The target was a MaoC family dehydratase from Opitutae, possibly one domain of it: MSDFSAYVQIGEGRFRERFGLDFEQFAVGQKFKHRPGVTLSQQDSRDECLDTLNQQMLHFDEQFAAHGEWKKCLMDSTLTTKVVLGMTWKTFAKRVQLLGFDEITLPKPTFGGDTLYAESEILEHAANADTPHAGRVKVRTHGMNQRGEVVAVLVWDALTARQGHDDFTRLNY

The starting design was a 67-residue minibinder: MKFEIEIKATSDRDDPLLLELLIEEVKSFSREMVRLAGSPKFTRSFVFRGPGYRFDVKVIYEDDDDD

A model of the two together, with the target as the first chain:
């Protein structure tokens, strides 16, 4: 594999980072391993709760949570979802618009101290008549913890820029 | 402005407080989808699920003002 696959030449001896894949580079059935992983703390979850005014005791209060099913605070599911989706950024950086989710499944809880990893599979690849310079890609993303357990399954779709129509190219970023 | 979240919950869990907290998370996911869509009209159905619970959710947003 060429070391320059991560960079685009922009002049003699000058390079910039390559940001994501064009719509045309995606195909149904492709699988992507996303890195790095992210180690979360329970403080990350409390910060998310405070930022969203989410006062769910199972995410925030260890004394209350000690009486619950898991005997400790859970990671806020919105944080877990955000982190897992965010790990896909380098692959899908040319996303013009996130269209939404079809599925958010949280098979197992996440706790402070867990490390999350992500991988994705392309489920659908289609032109979008209303957006000639971007196409629709549907993706299934799995979030896994350090024990190999699936903690999130996200099915989402987005418009992705066609070759040459991403903002990185248009703005000479 | 119209913002509706229709939730159909199925659960074999016997923890009503947990189910109430999960409903708040469904509301958060729904709000976020509308925000990210950035459209004056947005309708989307999704499933939120985990061990022993399933929420079938329909989100309808319409910014119907005439500004």
């Amino acid at each position: 594999m060429s070391d320059f696959s991560a960079y685009v030449q922009i002049g003699e001896g000058r390079f910039r980072e390559r940001f994501g894949l064009d719509f045309e580079q995606f195909a149904v059935g492709q699988k992507f391993k996303h890195r790095p992983g992210v180690t979360l703390s329970q403080q990350d979850s409390r910060d998310e709760c405070l930022d969203t005014l989410n006062q769910q005791m199972l995410h925030f209060d260890e004394q209350f949570a000690a009486h619950g099913e898991w005997k400790k605070c859970l990671m806020d599911s919105t944080l877990t979802t955000k982190v897992v989706l965010g790990m896909t950024w380098k692959t899908f950086a040319k996303r013009v618009q996130l269209l939404g989710f079809d599925e958010i499944t949280l098979p197992k809880p996440t706790f402070g101290g867990d490390t999350l990893y992500a991988e994705s599979e392309i489920l659908e690849h289609a032109a979008n008549a209303d957006t000639p310079h971007a196409g629709r890609v549907k993706v299934r993303t799995h979030g896994m913890n350090q024990r190999g357990e699936v903690v999130a399954v996200l099915v989402w779709d987005a418009l992705t820029a066609r070759q040459g129509h991403d903002d990185f190219t248009r703005l000479n970023y | 402005m119209k913002f509706e979240i229709e939730i159909k919950a199925t659960s074999d869990r016997d923890d009503p407080l947990l189910l109430e907290l999960l409903i708040e998370e469904v509301k958060s996911f729904s709000r976020e989808m509308v925000r990210l869509a950035g459209s004056p009209k947005f309708t989307r159905s999704f499933v939120f699920r985990g061990p022993g619970y399933r929420f079938d959710v329909k989100v309808i947003y319409e910014d119907d003002d005439d500004d």

The site had two parts. The binder's first helix lay across a largely helical patch that included target Ser77, Thr78 and Thr81. Its second strand paired with the target strand running through Asp102, Ile104 and Leu106, using backbone hydrogen bonds from binder Val47 and Arg49.

Nothing here was measured: the structures were modelled, and each mutation's effect was inferred from how the predicted interface was rated. Every step was made on, and compared with, the best design so far, called the incumbent.

## Step 1: G50P

Binder Gly50, at the end of the second strand, only grazed target Leu106. With proline, predicted binding was far weaker, and no reliable complex emerged. Proline restricts the backbone and lacks an amide hydrogen, so it may have distorted the neighbouring strand pairing.

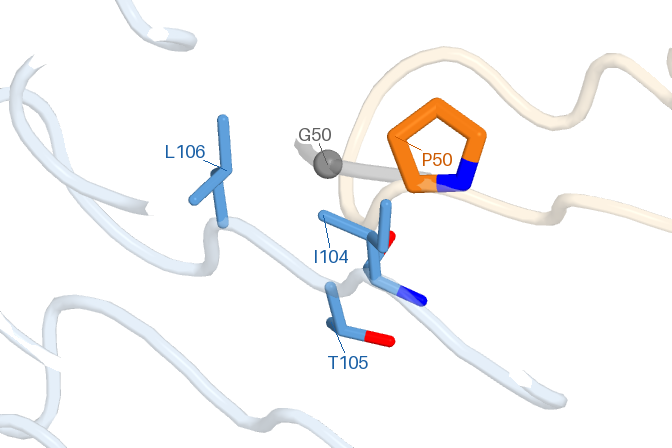
G50P overlaid on the earlier pose near target Ile104, Thr105 and Leu106, with the old side chain gray, the new one orange and target residues blue. Each close-up shows one of several predicted models, with close polar atoms joined by dashes; the description keeps to bonds found in a majority of the models.

## Step 2: S28A

Ser28, on the binder's first helix, brushed target Thr78. Alanine left predicted binding essentially unchanged and was not kept. It made the same marginal contact, suggesting that the hydroxyl contributed little in this design.

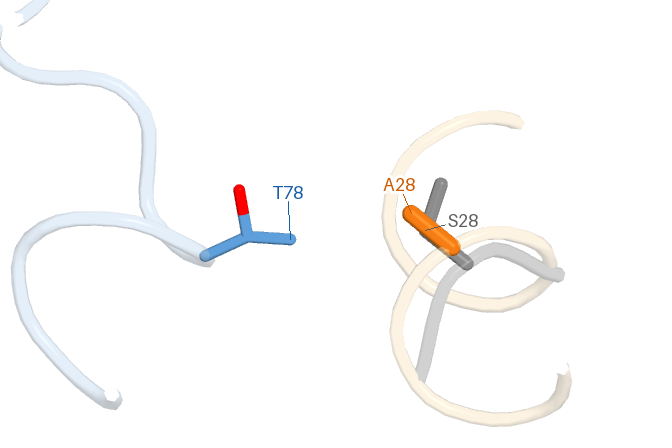
S28A beside target Thr78.

## Step 3: L21I, E25K, A37H

In the binder helix, Leu21 rested on target Gln56, Glu25 hydrogen-bonded to target Ser77 near Asp76, and Ala37 made a backbone hydrogen bond to target Gln97. Together the mutations gave a large predicted loss, with no dependable pose. Reversing the charge at 25 might have looked attractive beside an aspartate, but its effect could not be separated from the other two.

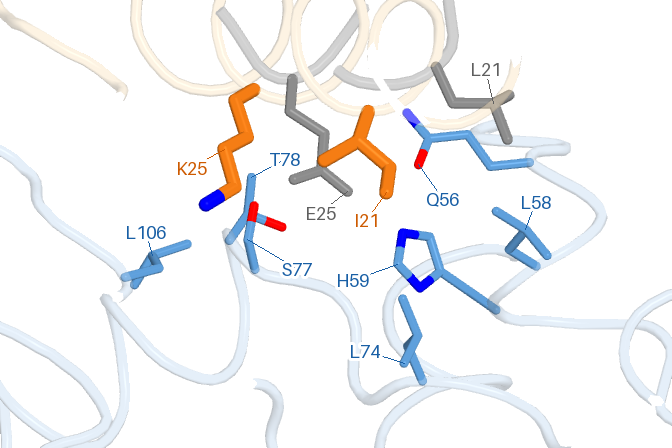
E25K and L21I overlaid on the earlier pose, with target residues including Gln56, His59 and Ser77.

## Step 4: F29M

Phe29 sat mid-helix against target Thr78, Thr81 and Ile104. Methionine was predicted to boost binding, and this design became the incumbent. Met29 kept those contacts and added target Ser77, while binder Leu21 reached target Phe64 and binder Glu25 gained hydrogen bonds to target Asn54 and Gln56. A slimmer, flexible side chain probably let the helix settle better than the rigid ring had.

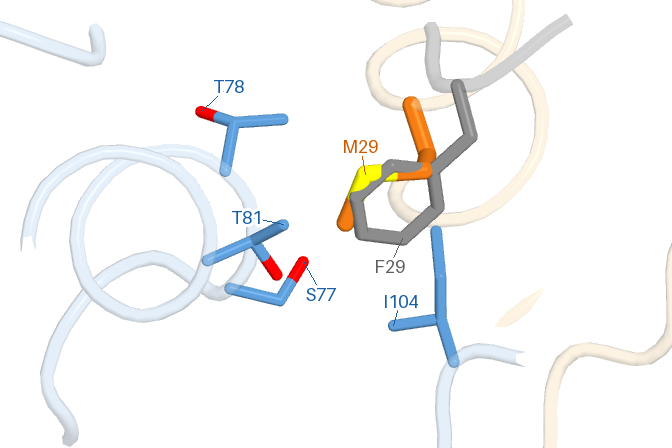
F29M among target Ser77, Thr78, Thr81 and Ile104.

## Step 5: R44F

Arg44, on the binder's second strand, formed salt bridges with target Asp102 and Asp157, hydrogen-bonded to the backbone of Leu99 and Phe101, and lay against Gly100 and Phe101. Predicted binding fell sharply with phenylalanine, and the binder could not be placed reliably. The ring offered neither positive charge nor hydrogen-bond donors, which likely left this acidic spot without a partner.

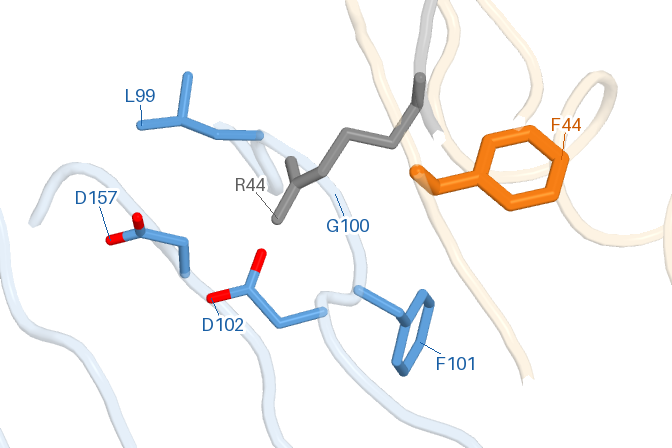
R44F with target Leu99, Gly100, Phe101, Asp102 and Asp157.

## Step 6: S28I

In the incumbent, binder Ser28 lay against target Asn54. Isoleucine was predicted to diminish binding and was dropped. It contacted target Thr52 and Thr78 instead, while binder Glu25 lost its hydrogen bond to target Gln56 and its packing on His59, and binder Leu21 left target Phe64. The extra bulk seems to have nudged the helix away from more useful contacts.

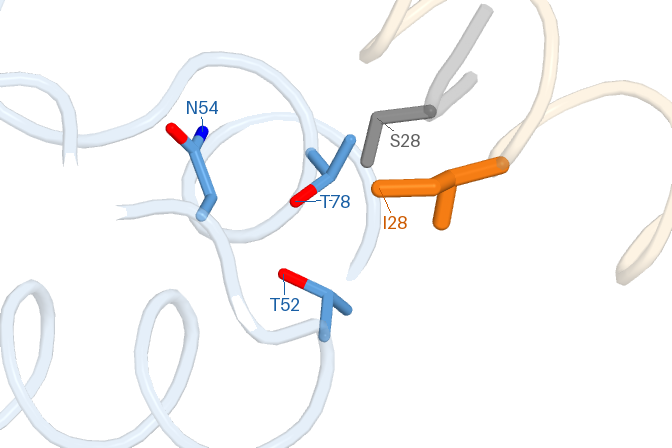
S28I near target Thr52, Asn54 and Thr78.

## Step 7: F46I

Phe46, on the binder's pairing strand, leaned on target Asp102 and Ile104. Isoleucine brought a large predicted loss and no trustworthy pose. Although it is hydrophobic and suits strands, it may have been too short to fill the ring's space, either against the target or within the binder.

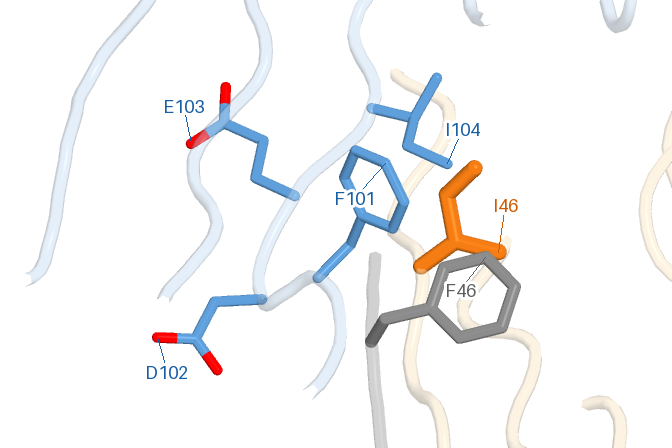
F46I overlaid on the earlier pose beside target Phe101, Asp102, Glu103 and Ile104.

## Step 8: L21V

Binder Leu21 touched target Gln56, Leu58 and Phe64. Predicted binding was weaker with valine, so the incumbent stayed. Val21 retained only Gln56, and binder Glu25 again lost its hydrogen bond to target Gln56 and its packing on His59. A few contacts appeared elsewhere, but apparently did not offset valine's shorter reach and poorer fit to a helix.

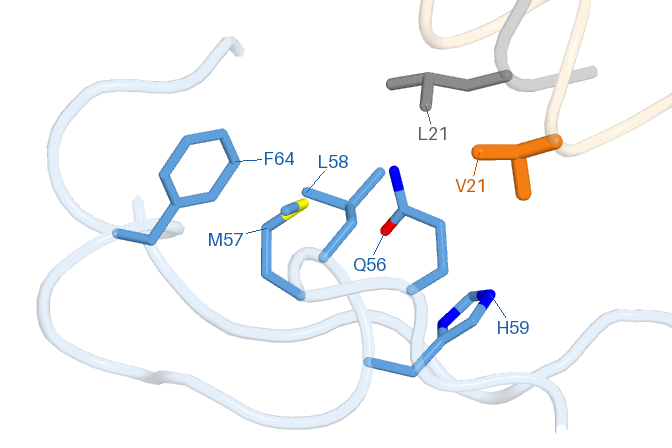
L21V facing target Gln56, Met57, Leu58, His59 and Phe64.

## Step 9: L21N

The same leucine, with its contacts to target Gln56, Leu58 and Phe64, was next changed to asparagine. This was predicted to diminish binding greatly, and the model found no convincing placement. Asparagine carries its polar amide close to the backbone and is a poor helix former, and either feature could have hurt here.

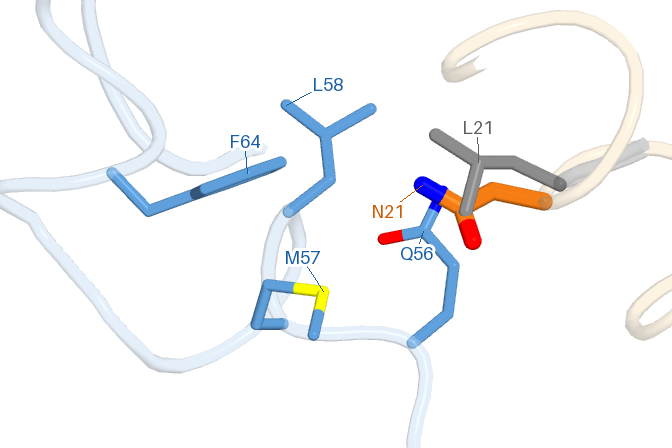
L21N near target Gln56, Met57, Leu58 and Phe64.

## Step 10: L21I, E24K, E25L

Binder Leu21 still had those contacts, and Glu24 skimmed target Asn54 and Gln56. Glu25 hydrogen-bonded to target Asn54, Gln56, His59 and Ser77, including the serine's backbone. The combination made predicted binding much weaker, leaving no reliable pose. Leucine could not replace those hydrogen bonds, which was a plausible cause, though the other mutations may have contributed.

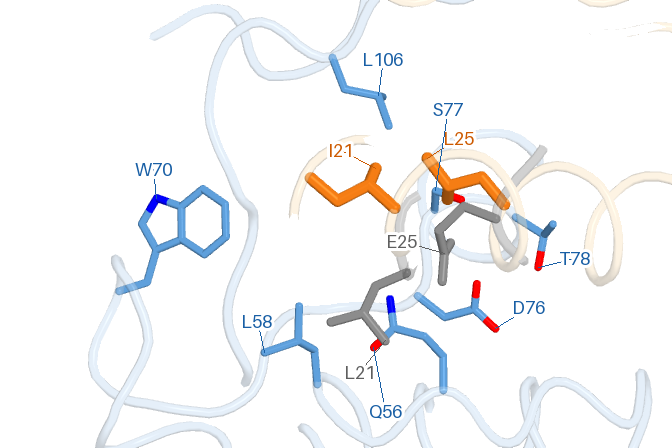
E25L and L21I overlaid on the earlier pose, with target residues including Gln56, Leu58, Asp76 and Ser77.

## Step 11: E25H

This step changed only binder Glu25, which linked target Asn54, Gln56, His59 and Ser77 while sitting close to the like-charged Asp76. The result was a large predicted loss, with the binder's position uncertain. Histidine can hydrogen-bond, but its ring probably could not accept bonds from several directions as a carboxylate does. That network appeared to outweigh any repulsion from Asp76.

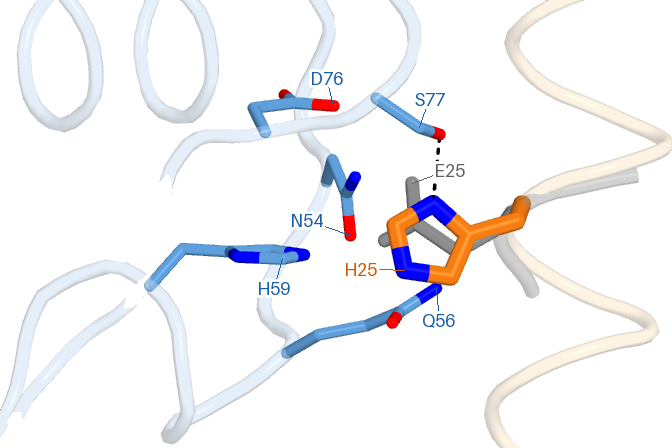
E25H among target Asn54, Gln56, His59, Asp76 and Ser77.

## Step 12: S28L

Binder Ser28, against target Asn54, was replaced with leucine. Predicted binding weakened, and the mutation was set aside. Leu28 touched target Thr52 and Asn54, but binder Leu21 lost target Phe64 and binder Phe48 lost target Ser77. Since helix-friendly leucine fared like isoleucine, size was a likelier problem than branching.

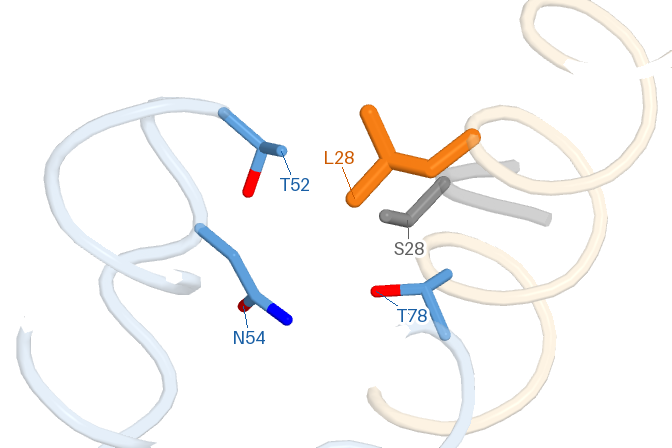
S28L near target Thr52, Asn54 and Thr78.

## Step 13: L21Q, M29N, A37V

Along the binder helix, Leu21 touched target Gln56, Leu58 and Phe64; Met29 touched target Ser77, Thr78, Thr81 and Ile104; and Ala37 bonded through its backbone to target Gln97. Predicted binding was stronger, and all three mutations entered the incumbent.

Asn29 hydrogen-bonded to target Ser77 while staying against Thr78 and Ile104, a sensible match for a hydroxyl-rich patch. Gln21 kept only target Gln56, and Val37 lightly touched target Leu98, Leu99 and Gly100. No single mutation could be credited, but position 21 evidently did not have to be hydrophobic in this combination.

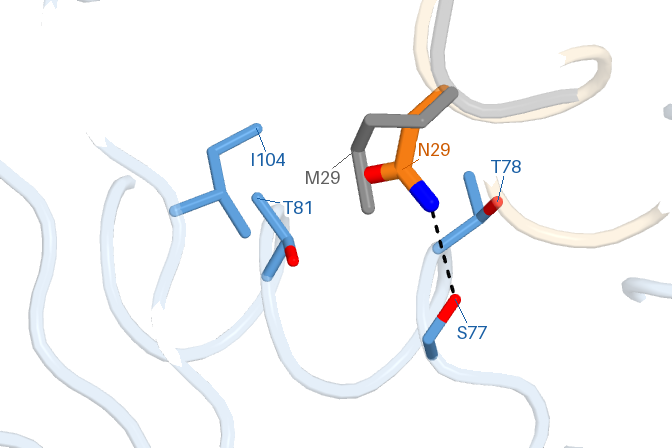
M29N with target Ser77, Thr78, Thr81 and Ile104.

## Step 14: S30A

Ser30, in the binder helix, had no consistent contact with the target. Alanine produced a steep predicted loss and no credible complex. The interface contacts did not explain this, though an effect on the binder's own fold was possible.

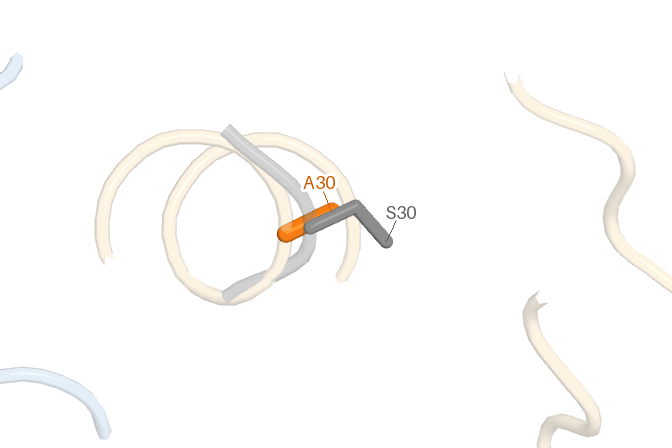
S30A, with no target residue close enough to be drawn.

## Step 15: P51A

Pro51, in the loop after the binder's pairing strand, rested on target Pro107. Alanine gave a predicted gain and was carried forward. Ala51 lay against target Trp70 instead, binder Ser28 regained target Asn54, and binder Asp15 came near the like-charged target Glu69. Removing the proline ring may have freed the loop to approach the tryptophan.

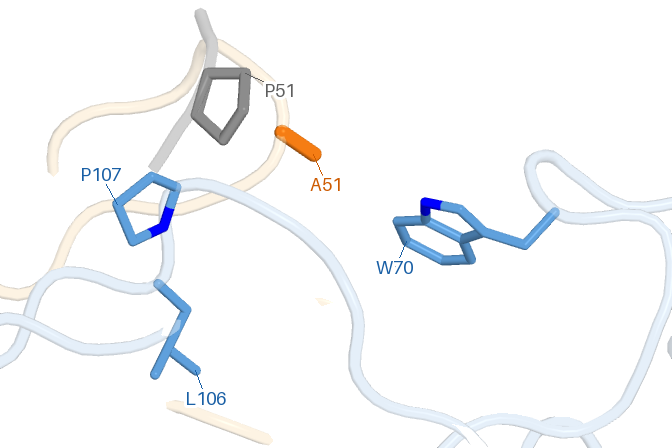
P51A near target Trp70, Leu106 and Pro107.

## Step 16: G50S

Binder Gly50, now followed by alanine, still only brushed target Leu106. Serine was predicted to strengthen binding and joined the incumbent. Its contact was just as faint, so the interface offered no clear explanation. Serine might have steadied the strand's end while keeping the backbone amide hydrogen that proline lacked.

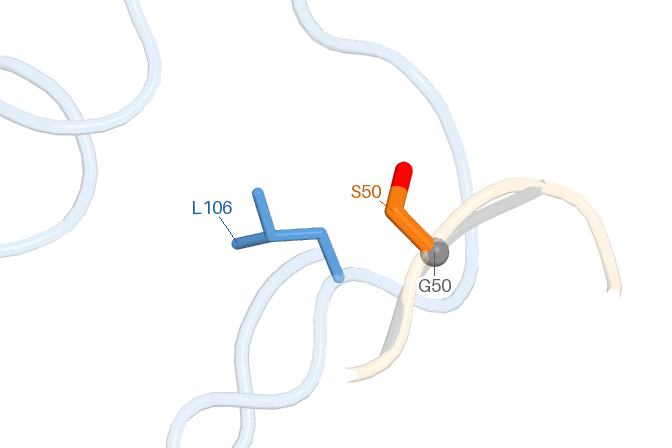
G50S beside target Leu106.

## Step 17: S28A, S45N, F55L

Binder Ser28 lay against target Asn54, Ser45 grazed target Phe101 and Asp102, and Phe55, in the third strand, had no lasting target contact. Predicted binding was far weaker for the trio, with no reliable pose. These modest contacts did not account for so large a drop. S28A had been neutral in step 2, although in a different background.

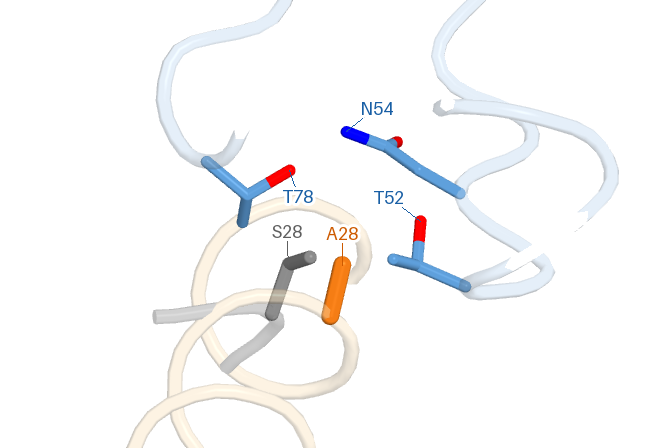
S28A near target Thr52, Asn54 and Thr78.

## Step 18: R49V

Binder Arg49 paired through its backbone with target Ile104 and Leu106, formed a salt bridge with Glu103, and both hydrogen-bonded to and lay against Thr105. Valine made no appreciable difference to predicted binding and was not adopted. It gave up the salt bridge and side-chain hydrogen bond but preserved the pairing and the Thr105 packing. Those apparently mattered more, and valine's preference for strands may have helped.

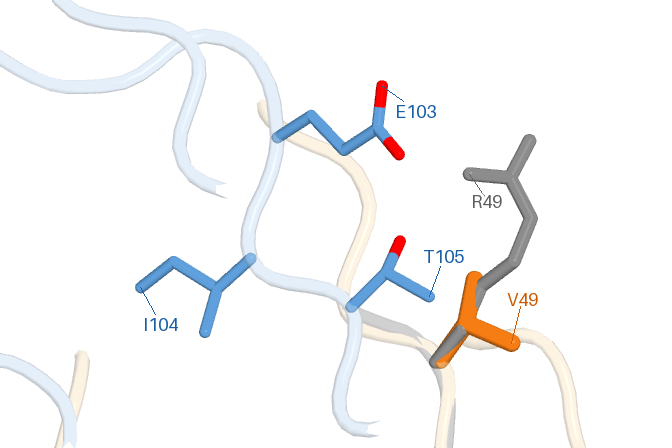
R49V with target Glu103, Ile104 and Thr105.

## Step 19: M1G, S45N, F55L

Binder Met1 and Phe55 made no regular target contact, and Ser45 grazed target Phe101 and Asp102. Predicted binding stayed about level, so the incumbent remained. The new residues were equally peripheral, and contacts elsewhere shifted both ways, including new hydrogen bonds from binder Ser28 and Asn29 to target Thr78. Because S45N and F55L were tolerated here, the loss in step 17 may have depended on S28A, alone or combined with them.

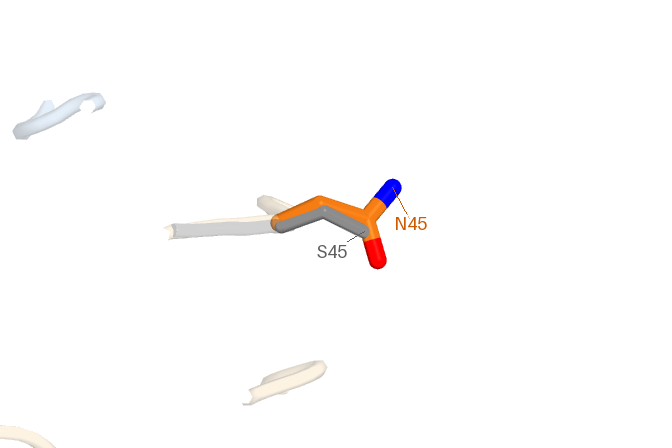
S45N, with no target residue close enough to be drawn.

## The final design

The best design came from step 16: MKFEIEIKATSDRDDPLLLEQLIEEVKSNSREMVRLVGSPKFTRSFVFRSAGYRFDVKVIYEDDDDD

It differed from the start by L21Q, F29N (by way of methionine), A37V, G50S and P51A. Its predicted binding was far stronger, and its interface was modelled with confidence.

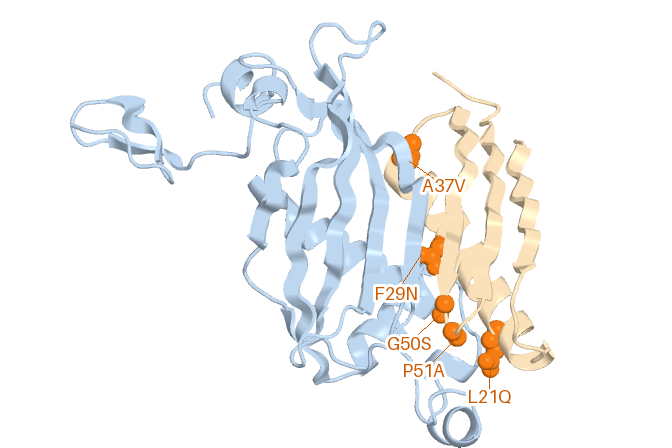
The final complex, with the target pale blue, the binder pale orange and side chains that differ from the start as orange spheres.

## What this target wanted

The predictions favored two polar anchors on the binder: a carboxylate at 25, among target Asn54, Gln56, His59 and Ser77, and an arginine at 44, facing target Asp102 and Asp157. They also favored intact strand pairing through binder positions 47 and 49, with phenylalanine at 46. The charge at 49 was dispensable.

On the helix, position 29 did better with something slimmer than phenylalanine, either methionine or, alongside Gln21 and Val37, an asparagine bonded to the target's hydroxyls. Position 28 preferred a small residue, with serine the safest. Position 21 accommodated leucine or, in that same combination, glutamine. At the strand's end, the models preferred serine at 50 and alanine at 51, next to target Trp70.

The changes to avoid, on these predictions, were replacing either anchor, bulk at 28, valine or asparagine at 21, isoleucine at 46 and proline at 50. Binder Ser30 was also best left alone, even though it had no steady contact with the target.